# Fitting a minibinder to SoxS

The starting design is a 92-residue minibinder that lays one strand alongside a strand of its target, the regulatory protein SoxS from Rhodobacterales, and rests a helix against a target helix.

Target sequence: MVKLRSLVLGIALATGFMTAPARAELHLVMFEQDGCHYCIKWDNEIGPIYSKTAEGRTAPLKKVNLRKDWKSEITLTKGRPAFTPTFVLIRDGVEQARLEGYPGEDFFWGLIAKMIEKEPEWQAQLAENDSQSGG

Starting design: DETLLEKLMRQPLATRITKDGVNIAFAVDEKEKKMYIFALPPEDPEEYVEEEAEEEDFSEAKRKLIEDILGEDMEKHEVIFYIVKDVKEANQ

Here is the predicted structure of the unmutated complex.
């Protein structure tokens, strides 16, 4: 006689492992200071739209004022920035790439794309865009 | 004596990128239609010299980065290449 337990033991095995992406936390840290003309230019031209772009979703922005208290959680392998604005790509608190200065909109987007092109978060953004391709 | 790179980096349009140990600086002078491109050492030296160079003197990694980012704009400007060397290496 077979003891079939019709217990739908929807055993919680499926629950614990499924969804956590193994991705590192990636950020673009903008070092700025008061009175920085090209920080203001960036704020006017890029700032309003950055978070709405694939680049901004890949590497969300954090601002740090270079002349004020800022967290020591960040490891800067090329040292403290000597210029503002300086943009540092940070993964799990460690510098991956650096862009010193703001060269205007067109160059900025190309340079950021180059900095992030090999990041898994960027590849995931590209895959999402393709799957959303109702077109 | 202030170097050309030092002068250009004080200008707001000068830019330096470091990625995967590849270090490039560039600046555009739109009045003169000139573009200055500097191959930089992986770590910033305390003292350095600038030597005018040709694109051929750049490493393949640097040339690829330059082409990917600057290629179209290089056609619109007089392009001048420099290699930045640590003074210690320049004396070898």
């Amino acid at each position: 006689m077979v003891k079939l337990r019709s217990l739908v033991l929807g055993i919680a095995l499926a629950t614990g492992f499924m969804t956590a992406p193994a991705r590192a936390e990636l950020h673009l840290v903008m070092f700025e200071q008061d009175g920085c003309h090209y920080c203001i230019k960036w704020d006017n031209e890029i700032g309003p739209i950055y978070s709405k772009t694939a680049e901004g979703r890949t590497a969300p922005l954090k601002k740090v004022n270079l002349r004020k208290d800022w967290k020591s959680e960040i490891t800067l392998t090329k040292g403290r920035p000597a210029f503002t604005p300086t943009f540092v790509l940070i993964r799990d608190g460690v510098e991956q790439a650096r862009l010193e200065g703001y060269p205007g909109e067109d160059f900025f987007w190309g340079l950021i794309a180059k900095m992030i092109e090999k990041e898994p978060e960027w590849q995931a953004q590209l895959a999402e865009n393709d799957s959303q391709s109702g077109g | 004596d202030e170097t050309l790179l030092e002068k250009l980096m004080r200008q707001p349009l000068a830019t330096r990128i470091t990625k995967d140990g590849v270090n490039i600086a560039f600046a555009v002078d739109e009045k003169e239609k000139k573009m200055y491109i500097f191959a930089l050492p992986p770590e910033d030296p305390e003292e350095y010299v600038e030597e005018e160079a040709e694109e051929e003197d750049f490493s393949e990694a640097k040339r690829k980065l330059i082409e990917d980012i600057l290629g179209e704009d290089m056609e619109k400007h007089e392009v001048i290449f420099y290699i930045v060397k640590d003074v210690k290496e320049a004396n070898q």

In the binder's first strand, Arg16 and Thr18 form backbone hydrogen bonds with target Glu100 and Arg98. Binder Ile17, Lys19, Phe26 and the second helix cover the target's helical face of Phe107, Leu111, Lys114 and Met115.

Each candidate makes one edit to the parent, the best design so far. All structures and outcomes here are computed predictions, not measurements.

## The second helix and first strand

Problem: What does I69V do in the binder's second helix?

Solution: Predicted affinity is lower. Ile69 lies against target Leu111 and Lys114. The valine candidate cannot be placed reliably, so its contacts offer no explanation.

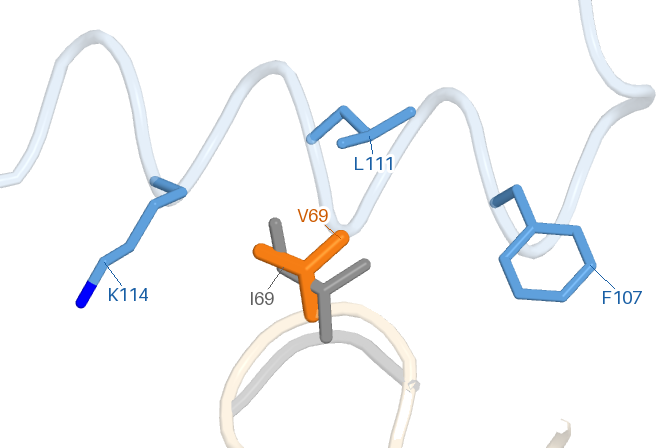
I69V overlaid on the parent's pose, with the old side chain gray, the new one orange, and target Phe107, Leu111 and Lys114 blue. In every panel, a dashed line is a polar contact in that particular model; the discussion ignores those that don't recur across predictions.

Problem: How does K19I fare in the first strand?

Solution: It brings a large predicted gain and becomes the parent. Lys19 touches target Ala97, Lys114 and Met115 and hydrogen-bonds to the Met115 backbone. Isoleucine keeps only the packing against Lys114 and Met115, while binder Asp20 gains a salt bridge to target Lys118. Removing a positive charge near these lysines may help in this parent.

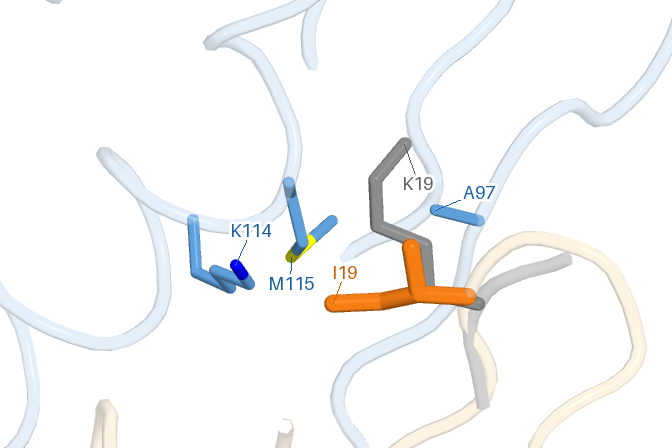
K19I beside target Ala97, Lys114 and Met115.

Problem: What follows from T15N in the same strand?

Solution: The candidate scores below the parent. Thr15 sits against target Leu99 and Pro103 and hydrogen-bonds to the Glu100 backbone. With asparagine the binder docks differently, and this position meets target Tyr38. Threonine's branched, strand-favoring shape may support the original arrangement.

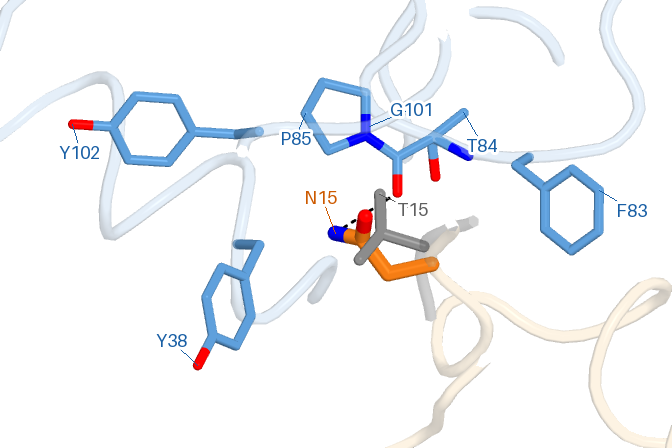
T15N with the parent overlaid on the new pose, near target Tyr38, Phe83 and Tyr102.

## The binder's loop and second helix

Problem: Does the loop edit D44E matter?

Solution: Predicted affinity is about the same, and the parent stays. Asp44 only grazes target Lys78, and glutamate finds no lasting partner.

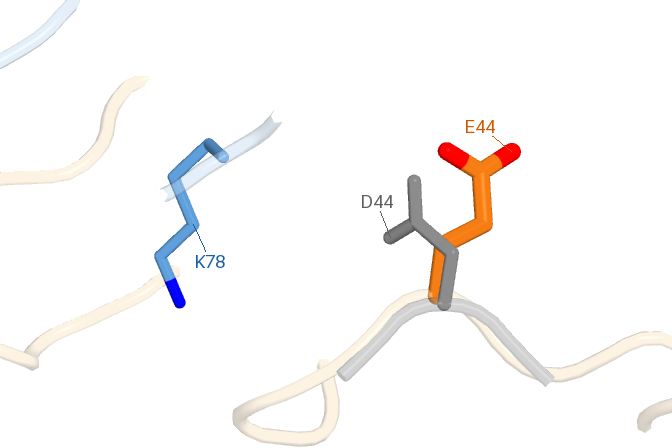
D44E near target Lys78.

Problem: What does I69V do with Ile19 in place?

Solution: It is predicted to improve binding and is carried forward. Valine keeps isoleucine's contacts with target Leu111 and Lys114. Binder Phe26 now reaches target Pro103, while binder Thr15 loses its hydrogen bond to target Glu100. The smaller side chain may let the interface settle differently, though its opposite outcomes suggest that any benefit depends on the parent.

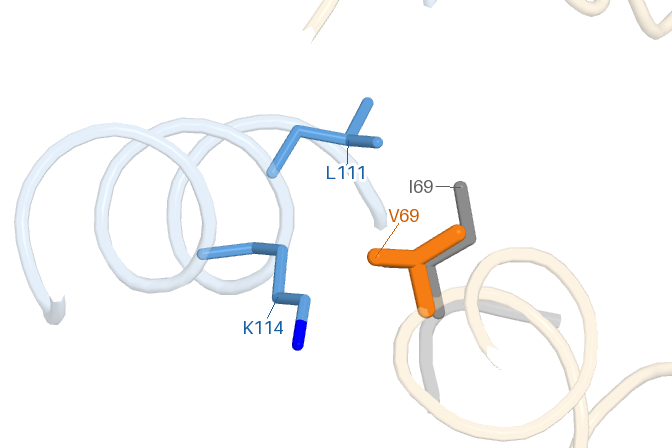
I69V against target Leu111 and Lys114.

Problem: How does the loop respond to P42E?

Solution: The candidate scores level with the parent and is set aside. Both residues hydrogen-bond to target Lys78 through their backbone, which needs no particular side chain.

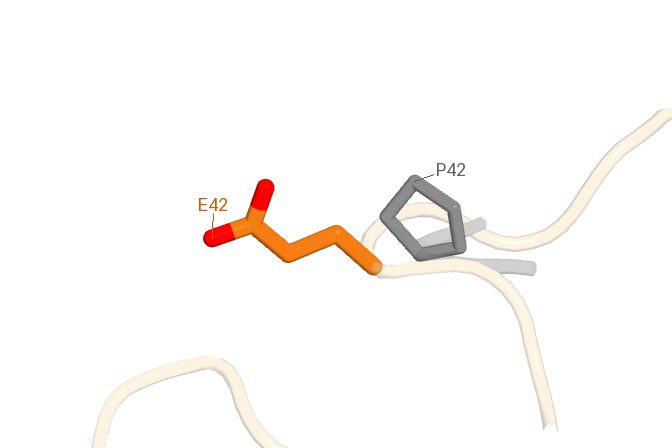
P42E, with no target residue near enough to show.

Problem: What happens with L65G in the second helix?

Solution: Predicted affinity is much lower. Leu65 leans on target Lys114, whereas glycine makes no stable contact. Binder Asp68 also loses its packing and salt bridge with that lysine. New contacts from binder Ile17 and Asp20 apparently cannot compensate, and glycine may also loosen the helix.

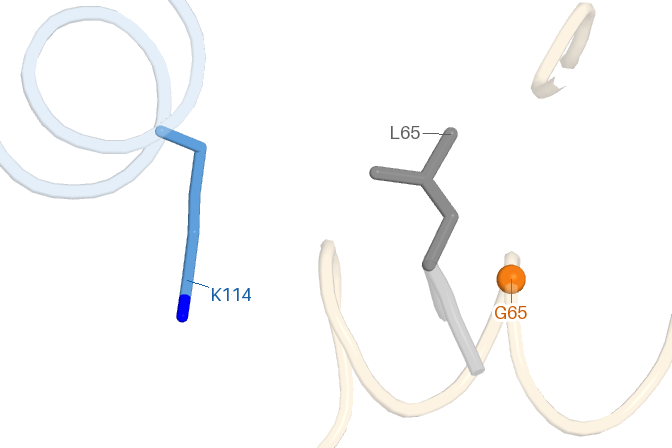
L65G near target Lys114.

Problem: What about L65D, which puts a negative charge there?

Solution: This is a large predicted loss. Aspartate does not engage target Lys114, and binder Val69 loses touch with target Leu111. Both edits at position 65 suggest that leucine's value lies in nonpolar contact with the lysine's long hydrocarbon stem.

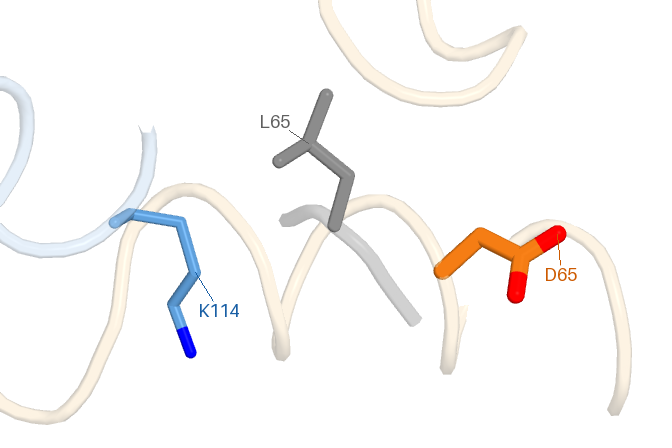
L65D near target Lys114.

## The strands and neighboring loops

Problem: How does I19A compare with the parent?

Solution: It is expected to be a much weaker binder. Ile19 covers target Lys114 and Met115, while alanine merely brushes Ala97. Binder Asp68 and Val69 also stop packing against Lys114, so poorer coverage of that lysine is a plausible cause.

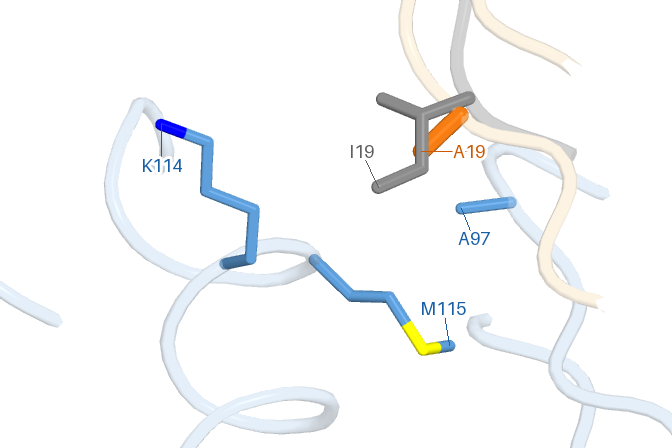
I19A beside target Ala97, Lys114 and Met115.

Problem: What does F26Q do in the second strand?

Solution: It is predicted to impair binding severely. Phe26 spans target Pro103, Phe107 and Leu111, and with glutamine no dependable binding arrangement emerges. A polar amide is probably a poor substitute for an aromatic ring on this hydrophobic patch.

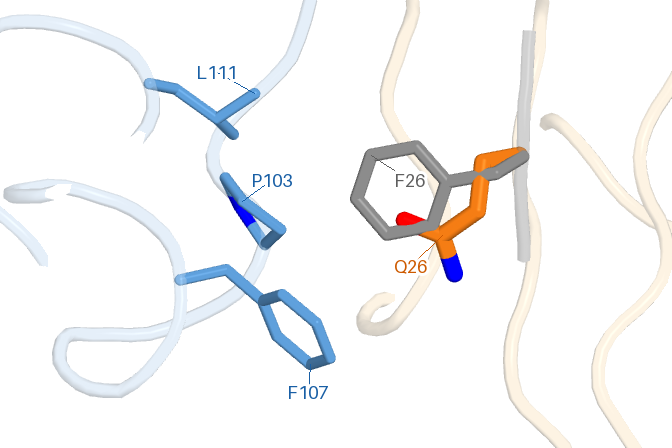
F26Q overlaid on the parent's pose, with target Pro103, Phe107 and Leu111.

Problem: What comes of P12G, in the loop before the first strand?

Solution: Predicted affinity is much higher, and this candidate becomes the parent. Pro12 rests on target Tyr38, which glycine hardly reaches, so the contacts do not explain the gain. A more flexible loop might let the adjoining strand seat better.

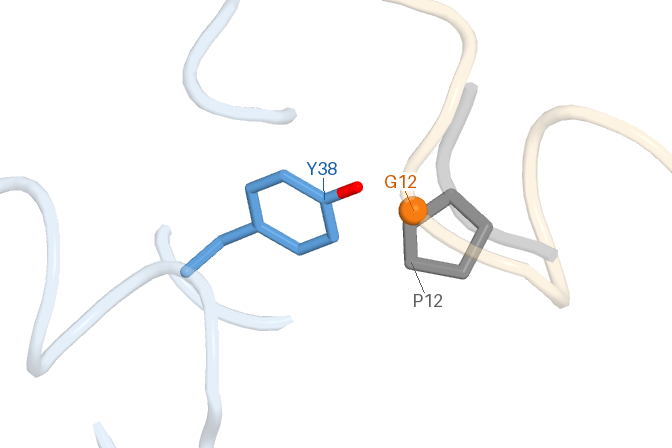
P12G near target Tyr38.

Problem: With Gly12 in place, how does I19S fare?

Solution: Predicted binding is essentially unchanged, and Ile19 stays. Isoleucine's packing against target Lys114 and Met115 gives way to faint contact with these and Ala97. New contacts, from binder Met9 to target Glu100 and binder Asp20 to target Lys118, may compensate. This parent may also depend less on position 19.

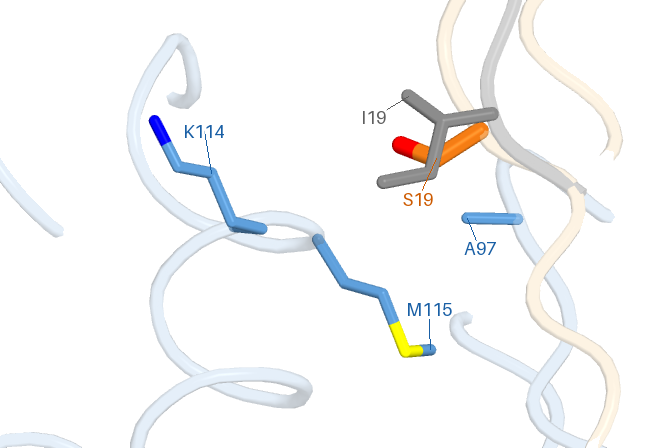
I19S beside target Ala97, Lys114 and Met115.

Problem: What is the effect of T18Y in the first strand?

Solution: It scores about even with the parent and is not kept. Like threonine, tyrosine lies against target Lys78 and pairs with the Arg98 backbone. The ring appears to add little.

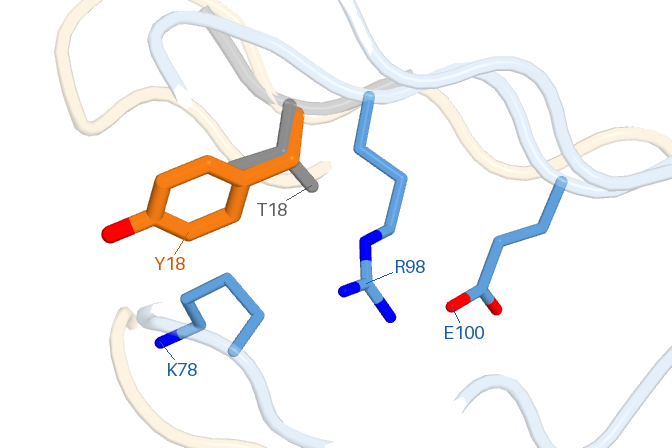
T18Y with target Lys78, Arg98 and Glu100.

Problem: Does P42Q in the loop make a difference?

Solution: There is no clear predicted gain or loss, so proline stays. Its backbone hydrogen bond to target Lys78 dwindles to a glancing contact with glutamine, suggesting that the bond contributes little.

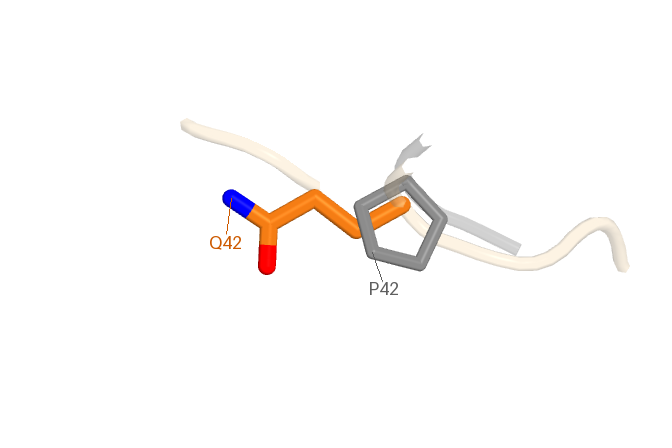
P42Q, with no target residue near enough to show.

Problem: What happens when I19K restores the starting residue?

Solution: Predicted affinity holds steady, and the parent is retained. Lysine keeps the contacts with target Lys114 and Met115 and recovers both Ala97 and the hydrogen bond to the Met115 backbone. Isoleucine's earlier advantage thus fades once Gly12 is present, for reasons the contacts leave unclear.

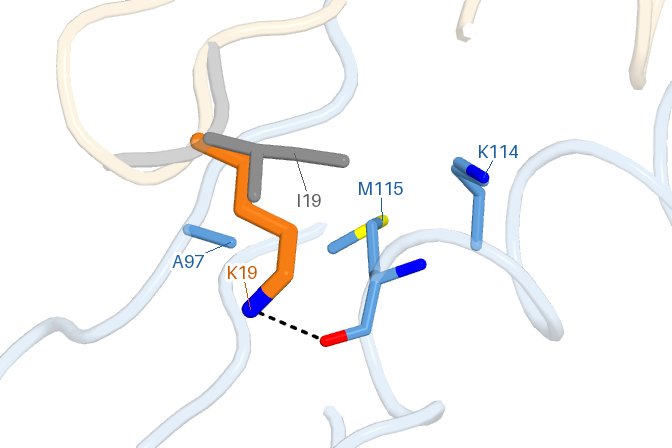
I19K beside target Ala97, Lys114 and Met115.

## The target's helical face and strand edge

Problem: How does D73G fare in the binder's second helix?

Solution: It roughly matches the parent in predicted affinity and is not adopted. Asp73 lies against target Phe107, which glycine only skims. A charged side chain probably gains little from that ring.

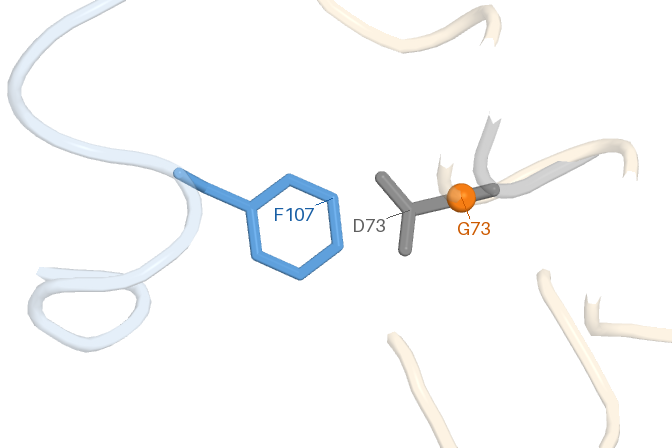
D73G near target Phe107.

Problem: What does V69Q do in the same helix?

Solution: The candidate scores far below the parent. Glutamine still meets target Leu111 and Lys114, but binder Ile17 loses target Met115 and binder Ile19 loses Lys114. A longer, polar side chain seems to disturb the surrounding hydrophobic packing.

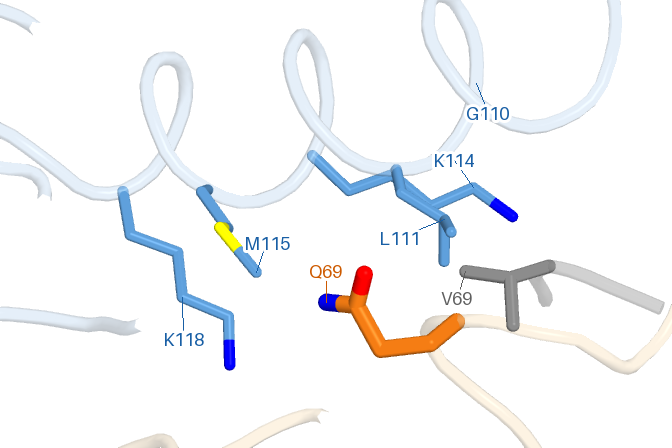
V69Q among target Gly110, Leu111, Lys114, Met115 and Lys118.

Problem: What follows from T18S in the first strand?

Solution: Predicted binding is much the same, and threonine stays. Serine preserves the contact with target Lys78 and the backbone bond to Arg98. As with tyrosine, the backbone appears to matter more than side-chain size.

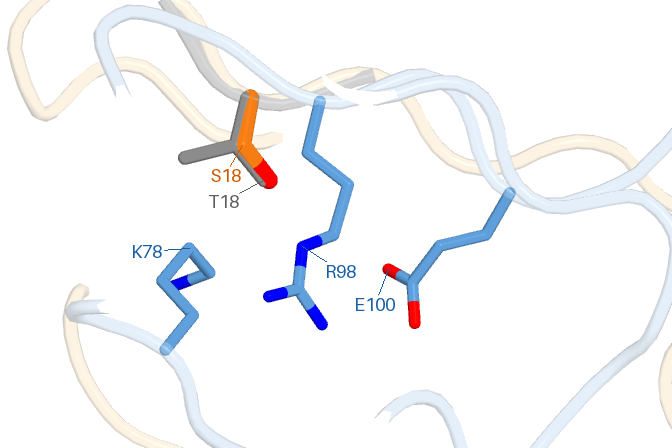
T18S with target Lys78, Arg98 and Glu100.

## What SoxS wants from a binder

The best design carries P12G, K19I and I69V. Its predicted affinity is far higher than the starting design's, and its interface is modelled with confidence.

Final design: DETLLEKLMRQGLATRITIDGVNIAFAVDEKEKKMYIFALPPEDPEEYVEEEAEEEDFSEAKRKLIEDVLGEDMEKHEVIFYIVKDVKEANQ

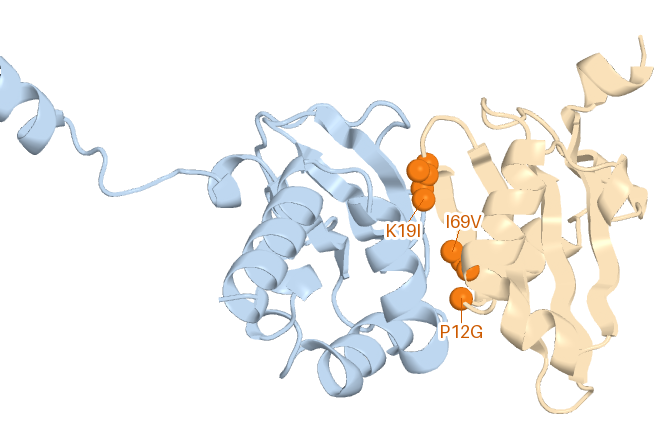
The whole complex, with the target pale blue, the binder pale orange, and side chains that differ from the start as orange spheres.

The predictions favor nonpolar coverage of the target's helical face and nearby Pro103. That means an aromatic ring at binder position 26, leucine at 65 against target Lys114, and a compact hydrophobic residue at 69, preferably valine once Ile19 is present. They argue against glutamine at 26 or 69, and against glycine or aspartate at 65, even though aspartate's charge is opposite to the lysine's.

The modelled interface also rests on backbone pairing between binder positions 16 and 18 and target Glu100 and Arg98. Threonine is favored over asparagine at binder position 15, and glycine strongly over proline at 12. Isoleucine is the safest choice at 19, although serine and lysine do about as well alongside Gly12.

Binder positions 18, 42, 44 and 73 tolerate the edits tried. At 19 and 69 the predicted preference shifts with the parent, so avoid assuming that an edit's effect will carry over from one design to another.